# Side-chain swaps in a minibinder for a bacterial prolyl isomerase

The binder covers a broad, varied surface of a bacterial peptidyl-prolyl cis-trans isomerase: a cluster of aromatic and aliphatic side chains, neighbouring loops rich in charged residues, and a stretch of strands. All structures and binding outcomes here come from computation, and none has been measured.

Target sequence: MAQVQQGSEVTVHYKGRLKDGTVFDSSRERGESLSFEVGDEQVIPGFENAVKDMEPGDEKEVTIEPENAYGQRRDDLVFELEGENVPGQPEVDQQLQLKHPSGEMIPVTIVDVSDDGETVTVDANHQLAGKTLTFEIELMDVETGESEDGDSQIITP

The starting binder has 93 residues and four helices: SNNLEFIIVIIKINKLMKNMPILNQFFLSKIRIFFIELAKEDPEKFEKYKKEFLKYRKKLYNLLEKKDKKGKFDKEDKKEFKEIKKFFDKLLQ

In silico complex, binder last:
């Protein structure tokens, strides 16, 4: 009987939806499961907490509020850019990569274009910031953290 | 905001990042927000560590690209991920 613990490597299938029913991610649609180590902060806290009480073969639906997911939206991550510096015809929902003077690349989404095209407003928040997320989770496998050198240890009688 | 320090660079959406599972994006999102906050709240520490931050972020990006091609971290990738996490954990102190 394998139980999820700190350091366990878990393998899941999942489907994530917004309140309006929009699917934002699905491991089965992608064609591969997702693995992560519990306690490594690889995944959002609400998802990690949801798998801690599961056993292989379990299915669970969980609703995760922003504070346990990608956090609240931040107003200081919304900027205005000069439209002349955006090549082509900027459109709402277009994604761009901004180069900060530090050299960091910041992915942003266009959220507004002024009528005269002189101002483009972009949003650098994570696309799920401020969103309540509903996950359907299927726990496929659990490996205890006692062996870090390999995959699951198979014990035959 | 009226901050004129940003340089606009238009690049194609990285297909790897677009296809990255949403759950794998958490660590990247967390360290990006942390670094932006550091630049605002402690510019001296930001300047001290920014080259090293960008180096480890590039390593992390390459590591996640490998995971996407292989389906999971192998033993060496897990080691590298833990090294990267150790670096960022130090910055959080």
């Amino acid at each position: 009987m394998a139980q999820v613990q700190q350091g366990s490597e878990v393998t899941v299938h999942y489907k994530g939806r917004l309140k309006d029913g929009t699917v934002f991610d699905s491991s089965r649609e992608r064609g591969e499961s997702l693995s992560f180590e519990v306690g490594d902060e690889q995944v959002i806290p609400g998802f990690e907490n949801a798998v801690k009480d599961m056993e292989p073969g379990d299915e669970k639906e969980v609703t995760i509020e922003p504070e346990n997911a990608y956090g609240q939206r931040r107003d200081d991550l919304v900027f205005e850019l000069e439209g002349e510096n955006v090549p082509g015809q900027p459109e709402v929902d277009q994604q761009l990569q901004l180069k900060h003077p530090s050299g960091e690349m910041i992915p942003v989404t266009i959220v507004d274009v002024s009528d005269d095209g002189e101002t483009v407003t972009v949003d650098a928040n994570h696309q799920l910031a401020g969103k309540t997320l509903t996950f359907e989770i299927e726990l496929m496998d659990v490996e205890t953290g006692e062996s870090e050198d390999g995959d699951s240890q198979i014990i035959t009688p | 905001s009226n901050n004129l320090e940003f340089i606009i660079v238009i690049i194609k959406i990285n297909k790897l990042m677009k296809n990255m599972p949403i759950l794998n994006q958490f660590f990247l999102s967390k360290i990006r927000i942390f670094f932006i906050e550091l630049a605002k709240e402690d510019p001296e520490k930001f300047e001290k560590y920014k080259k090293e931050f960008l180096k480890y972020r590039k390593k992390l990006y390459n590591l996640l690209e490998k995971k996407d091609k292989k389906g999971k971290f192998d033993k060496e990738d897990k080691k590298e991920f833990k090294e990267i996490k150790k670096f960022f954990d130090k910055l959080l102190q």

Every swap is in the binder. Each mutant is made from and compared with the current lead, initially the starting design.

## Phe26Gln/Arg57Ala/Lys75Tyr

Problem: Is Phe26Gln/Arg57Ala/Lys75Tyr bad news for binding?

Solution: Yes, predicted binding suffers badly. In the current lead, Phe26 of helix 2 rests against the target's Glu41, Val43, Ile44, Pro45 and Tyr70. Arg57 of helix 3 forms a salt bridge with target Glu104, while Lys75 of helix 4 has no regular partner. The mutant cannot be placed reliably, so its contacts are unknown. Polar glutamine seems ill suited to that largely hydrophobic patch, but no single swap can be blamed.

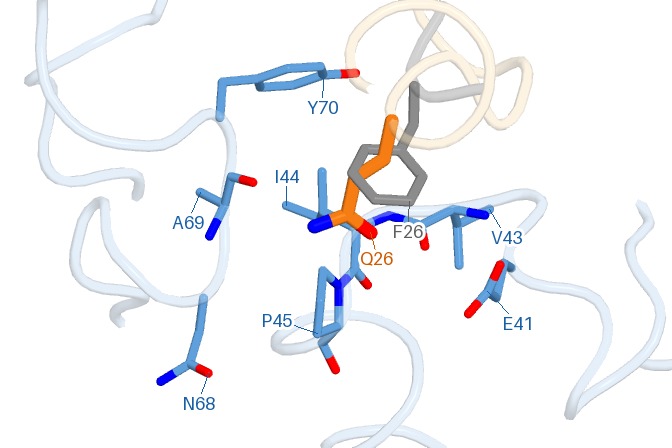
Phe26Gln overlaid on the earlier pose, with the old side chain gray, the new one orange and target residues, including Val43, Ile44 and Tyr70, blue. Only one of the repeated predictions is pictured each time, with dashes for its possible hydrogen bonds; only those that persist from model to model count as bonds in the text.

## Ser1Arg

Problem: Might Ser1Arg make this a weaker binder?

Solution: Not weaker, just about equivalent in the prediction. Neither serine nor arginine engages the target from this chain end, so the added charge probably has little to act on.

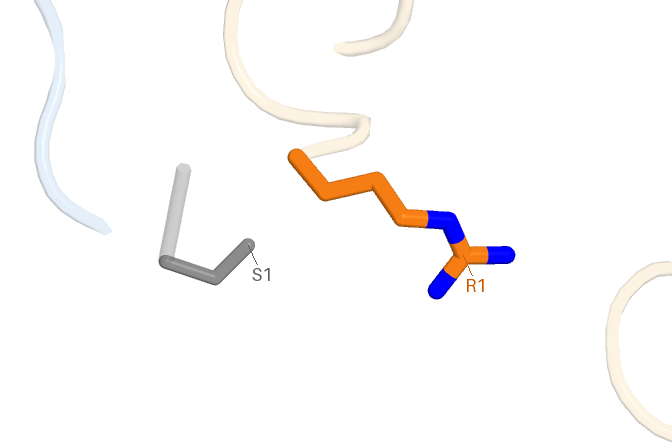
Ser1Arg, with the old binder overlaid on the new pose and no target residue close enough to draw.

## Phe26Met

Problem: Does the Phe26Met mutant bind more tightly or more loosely than the current lead?

Solution: More loosely, the model says. Methionine still reaches the target's Val43, Ile44 and Tyr70, but loses Glu41, Pro45 and the backbone hydrogen bond to Tyr70. A flexible chain, though hydrophobic, apparently covers this patch less well than a flat ring.

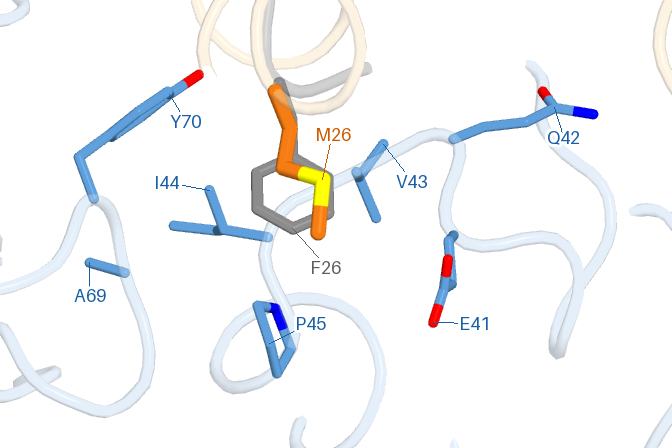
Phe26Met beside target Val43, Ile44, Pro45 and Tyr70.

## Ile7Gln/Leu54Tyr/Lys85Gln

Problem: Does Ile7Gln/Leu54Tyr/Lys85Gln weaken or strengthen the association?

Solution: It is predicted to do neither. Gln7 in helix 1 keeps a main-chain hydrogen bond to target Lys99, which needs no particular side chain. Tyr54 in helix 3 retains leucine's contact with target Glu104 and adds a hydrogen bond to Ser102. In helix 4, Gln85 trades lysine's packing against target Asp40 and Glu41 for a hydrogen bond to the Asp40 backbone. Gains and losses may cancel.

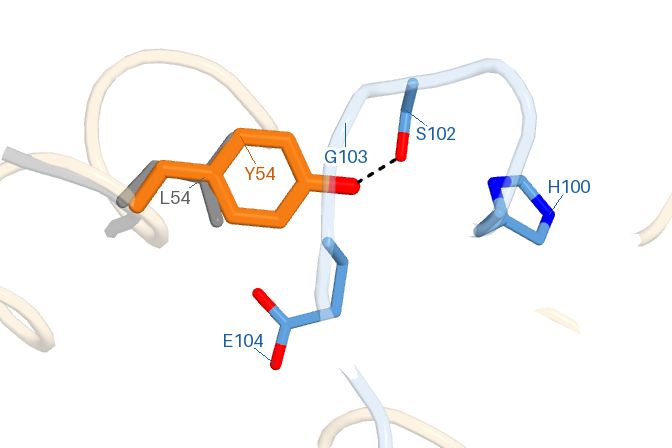
Leu54Tyr beside target Ser102 and Glu104.

## Lys15Met

Problem: If we introduce Lys15Met, should we expect the binder to improve?

Solution: Yes, improvement is expected, and this mutant becomes the current lead. Neither residue makes a lasting target contact from this helix 1 position, so the contacts do not explain the gain. An effect on the binder's own fold is one possibility.

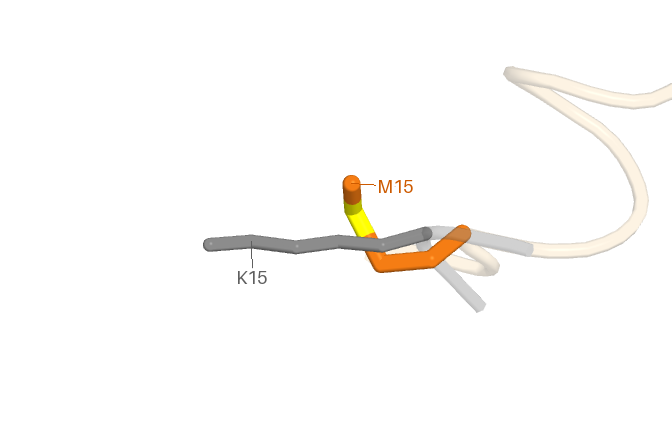
Lys15Met, with no target residue close enough to draw.

## Phe26Tyr

Problem: Is Phe26Tyr bad news for binding?

Solution: No, the prediction is neutral. Tyrosine keeps the ring's contacts with the target's Glu41, Val43, Ile44 and Pro45, though not Tyr70. Alongside the methionine result, this suggests that the aromatic shape matters and a hydroxyl is tolerated.

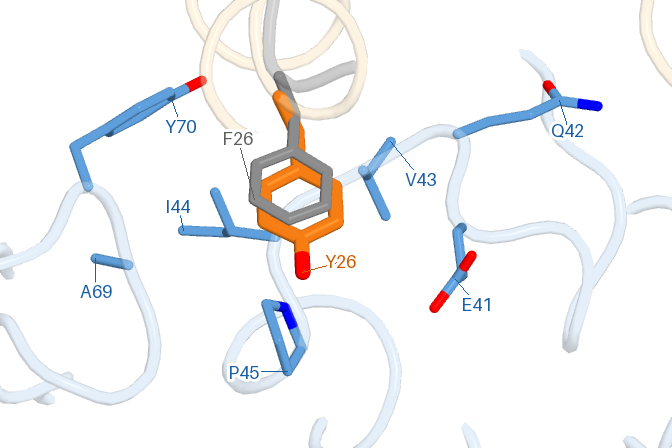
Phe26Tyr beside target Glu41, Val43, Ile44 and Pro45.

## Glu37Leu

Problem: Might Glu37Leu make this a weaker binder?

Solution: No, its predicted binding is much the same. The binder's Glu37, in helix 2, pairs with target Arg74 but also sits near the negative Asp76. Leucine gives up both attraction and repulsion, and lies against the target's Arg74, Asp76 and Leu77. The exchange appears roughly even.

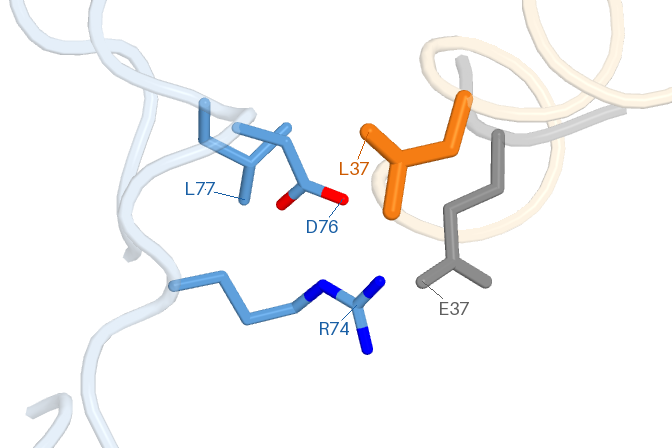
Glu37Leu beside target Arg74, Asp76 and Leu77.

## Phe6Ser/Lys75Thr/Asp89Glu

Problem: Does Phe6Ser/Lys75Thr/Asp89Glu bind more tightly or more loosely than the current lead?

Solution: More loosely, by the prediction. Phe6 in helix 1 only grazes the target's Lys99, His100 and Pro101, and serine loses even that. In helix 4, position 75 remains out of contact and Glu89 preserves the like-charge approach to target Glu41. The binder's Lys85 also switches its salt bridge from target Glu41 to Asp40. These modest changes single out no cause.

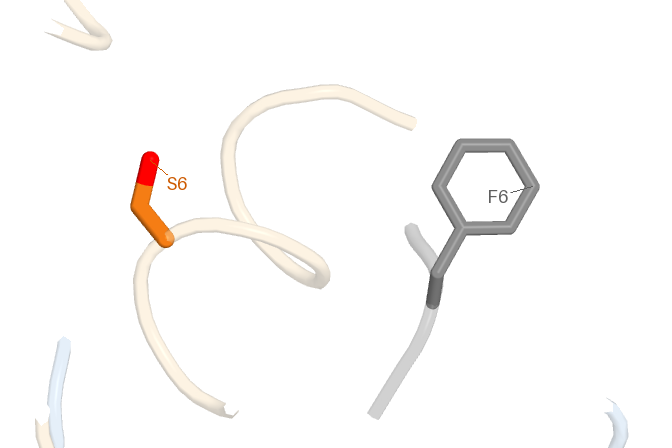
Phe6Ser, with the old binder overlaid on the new pose and no target residue close enough to draw.

## Val9Ala/Pro21Ala/Glu37Gln

Problem: Does Val9Ala/Pro21Ala/Glu37Gln weaken or strengthen the association?

Solution: It weakens the predicted association greatly, and no trustworthy complex emerges. In the current lead, Val9 of helix 1 brushes target Gln97, Pro21 in the following loop leans on target Arg30 and Leu34, and Glu37 pairs with target Arg74. Since leucine is tolerated at 37, losing that salt bridge is an unlikely explanation by itself. Removing proline may loosen the loop, but that swap is not tested alone.

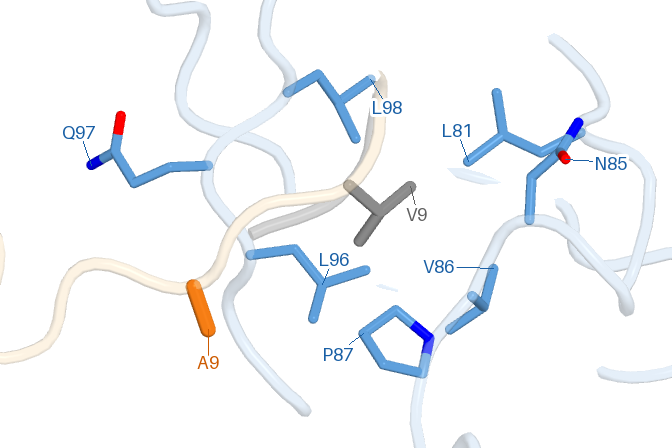
Val9Ala overlaid on the earlier pose, near target Leu96, Gln97 and Leu98.

## Ile22Met/Arg32Tyr/Lys82His

Problem: If we introduce Ile22Met/Arg32Tyr/Lys82His, should we expect improvement?

Solution: No, expect no meaningful change, although the pose shifts. In the loop, Met22 keeps isoleucine's contacts with the target's Phe24, Gln127, Leu128 and Tyr70 but loses Asp25 and His126. Position 32 in helix 2 leaves target Pro107 and hydrogen-bonds to the Ala124 backbone. Position 82 in helix 4 exchanges a salt bridge with target Glu37 for a hydrogen bond and packing with Asp40. New contacts may offset those lost.

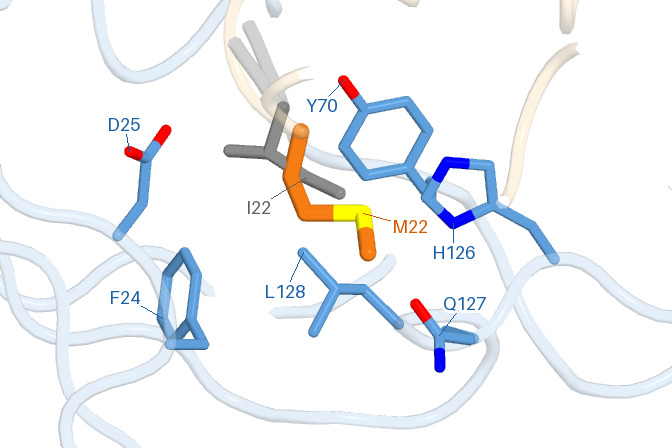
Ile22Met beside target Phe24, Asp25, Tyr70 and Leu128.

## Phe6Leu/Phe34Ala/Phe81Tyr

Problem: Is Phe6Leu/Phe34Ala/Phe81Tyr bad news for binding?

Solution: No, good news: predicted binding rises, and this mutant becomes the current lead. Leu6 drops phenylalanine's faint contacts, and position 34 in helix 2 has none before or after. In helix 4, Tyr81 keeps the contact with target Gln42, adds packing on Asp40 and hydrogen-bonds to the Asp40 and Glu41 backbone, as a hydroxyl can. The pose also shifts: the binder's Ile8 and Ile11 meet target Ile106, while helix 3 loses contacts with target Ser102 and Glu104. The credit belongs to the combination.

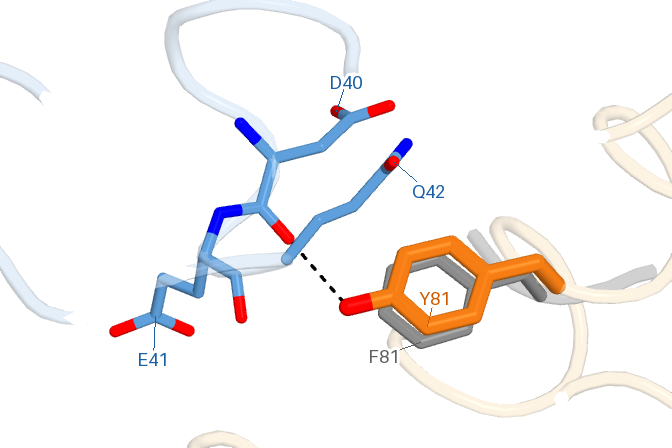
Phe81Tyr beside target Asp40, Glu41 and Gln42.

## Ile22Pro

Problem: Might Ile22Pro make this a weaker binder?

Solution: Not weaker; it is predicted to be stronger, and becomes the current lead. Proline stays against the target's Phe24 and Asp25 and keeps the backbone hydrogen bond to Tyr70. It gives up packing on Tyr70 and Leu128, along with the hydrogen bond to Asp25. Nearby, the binder's Gln25 and Phe26 gain backbone hydrogen bonds to target Tyr70 and Gln42, respectively, though its Tyr81 leaves target Asp40. Proline restricts the backbone and plausibly holds this loop in a shape that fits.

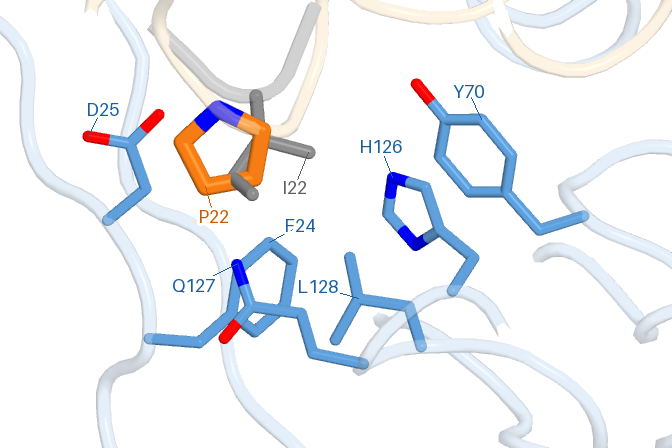
Ile22Pro beside target Phe24, Asp25 and Tyr70.

## Lys82Tyr

Problem: Does Lys82Tyr bind more tightly or more loosely than the current lead?

Solution: The model has it binding more loosely. Lysine's salt bridge with target Glu37 gives way to a hydrogen bond and packing against Glu37 and Asp40. A large neutral ring may suit this acidic patch poorly. Charge need not be the whole story, since the earlier mutant containing His82 holds level without the salt bridge.

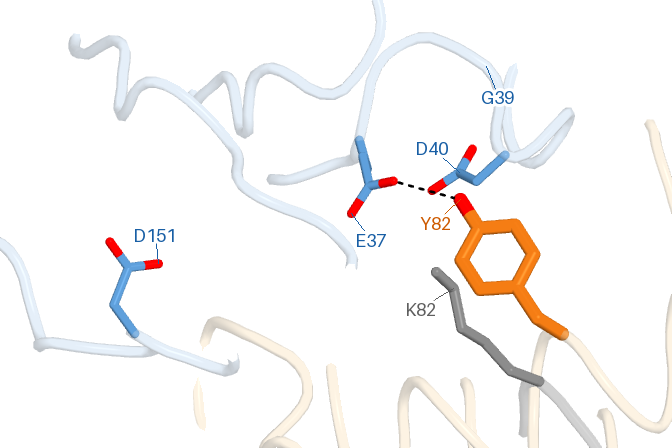
Lys82Tyr beside target Glu37 and Asp40.

## Lys18Gln

Problem: Does Lys18Gln weaken or strengthen the association?

Solution: Neither, in the prediction. Position 18 in helix 1 has no consistent target partner with either residue, which probably makes one long polar side chain as good as another.

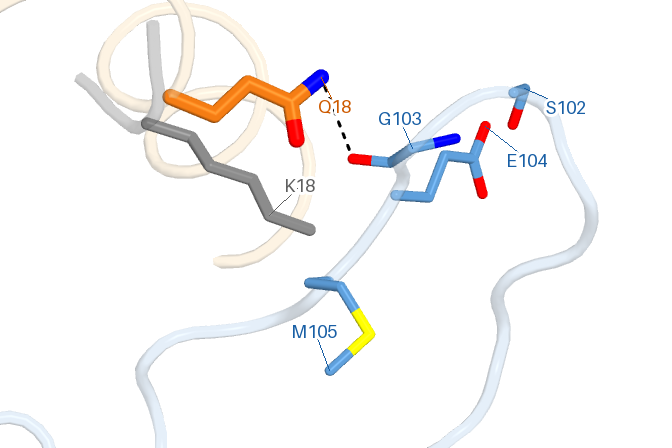
Lys18Gln near target Ser102, Gly103, Glu104 and Met105.

## Phe26Tyr with Pro22 in place

Problem: If we introduce Phe26Tyr into the current lead, should we expect improvement?

Solution: No, expect little change. Tyrosine reproduces phenylalanine's packing and its backbone hydrogen bonds to target Gln42 and Tyr70. Again the ring seems to do the work.

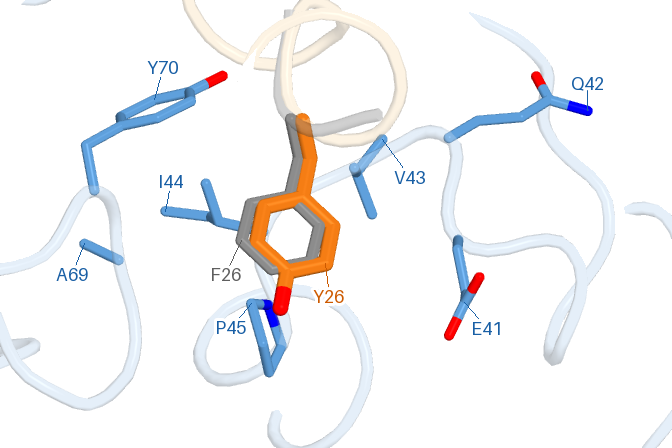
Phe26Tyr beside target Gln42, Val43, Ile44 and Tyr70.

## Ser29Arg

Problem: Is Ser29Arg bad news for binding?

Solution: Yes, predicted binding suffers severely. Serine in helix 2 sits against target Tyr70. Arginine keeps that contact and adds packing and a hydrogen bond to the backbone at Ala69. However, the binder's Gln25 and Phe26 lose the backbone hydrogen bonds they gained with Pro22. The long side chain probably crowds this spot and displaces its neighbours.

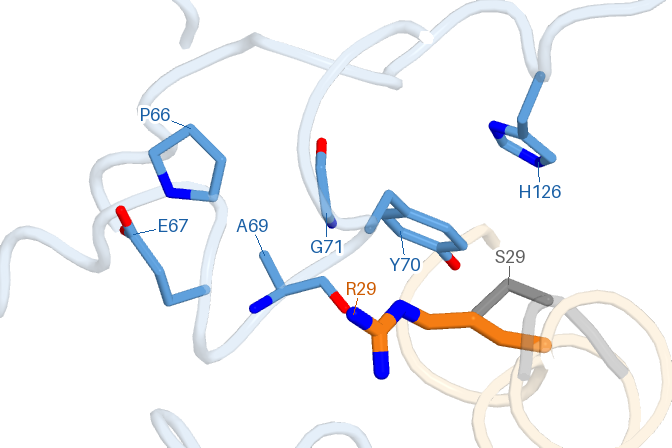
Ser29Arg beside target Ala69 and Tyr70.

## What the target wants from a binder

The best design carries Phe6Leu/Lys15Met/Ile22Pro/Phe34Ala/Phe81Tyr. Its modelled interface is confident, and its predicted binding is far better than that of the start.

Final sequence: SNNLELIIVIIKINMLMKNMPPLNQFFLSKIRIAFIELAKEDPEKFEKYKKEFLKYRKKLYNLLEKKDKKGKFDKEDKKEYKEIKKFFDKLLQ

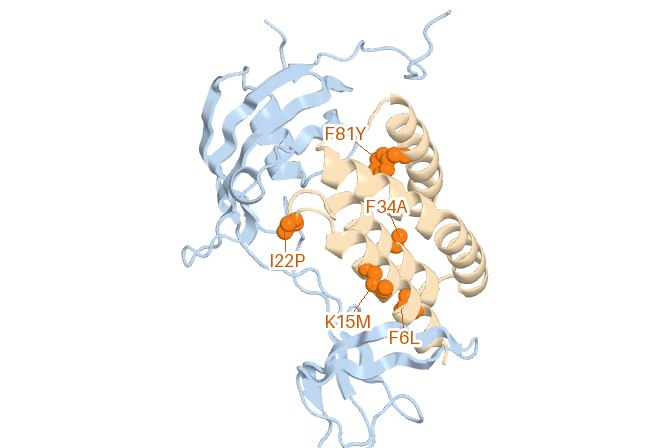
The final complex, with the target pale blue, the binder pale orange and side chains that differ from the start as orange spheres.

The predictions favor an interface centred on binder positions 21 to 29. Proline at 22 does better than isoleucine, and an aromatic ring at 26, phenylalanine or tyrosine, suits the target's Val43, Ile44 and Pro45. Small serine at 29 fits beside target Tyr70. The binder's Leu23, never varied, sits among the target's Tyr14, Leu34, Val43, Ile44, Phe47 and Phe135, suggesting a hydrophobic anchor. Keeping Pro21 is prudent, though its role is not isolated.

Around this centre, aliphatic residues of helix 1 cover the target's Leu77, Phe79 and Ile106, while helix 4 offers lysines at 78, 82 and 85 to the target's acidic Glu9, Glu37 and Asp40. Met15 is favored for reasons the contacts leave open, and Leu6, Ala34 and Tyr81 are supported only as a group. Binder positions 1, 18 and 37 tolerate the single swaps tried.

The predictions argue against methionine at 26, arginine at 29 and tyrosine at 82, and against adding contacts at the expense of the backbone hydrogen bonds in the centre.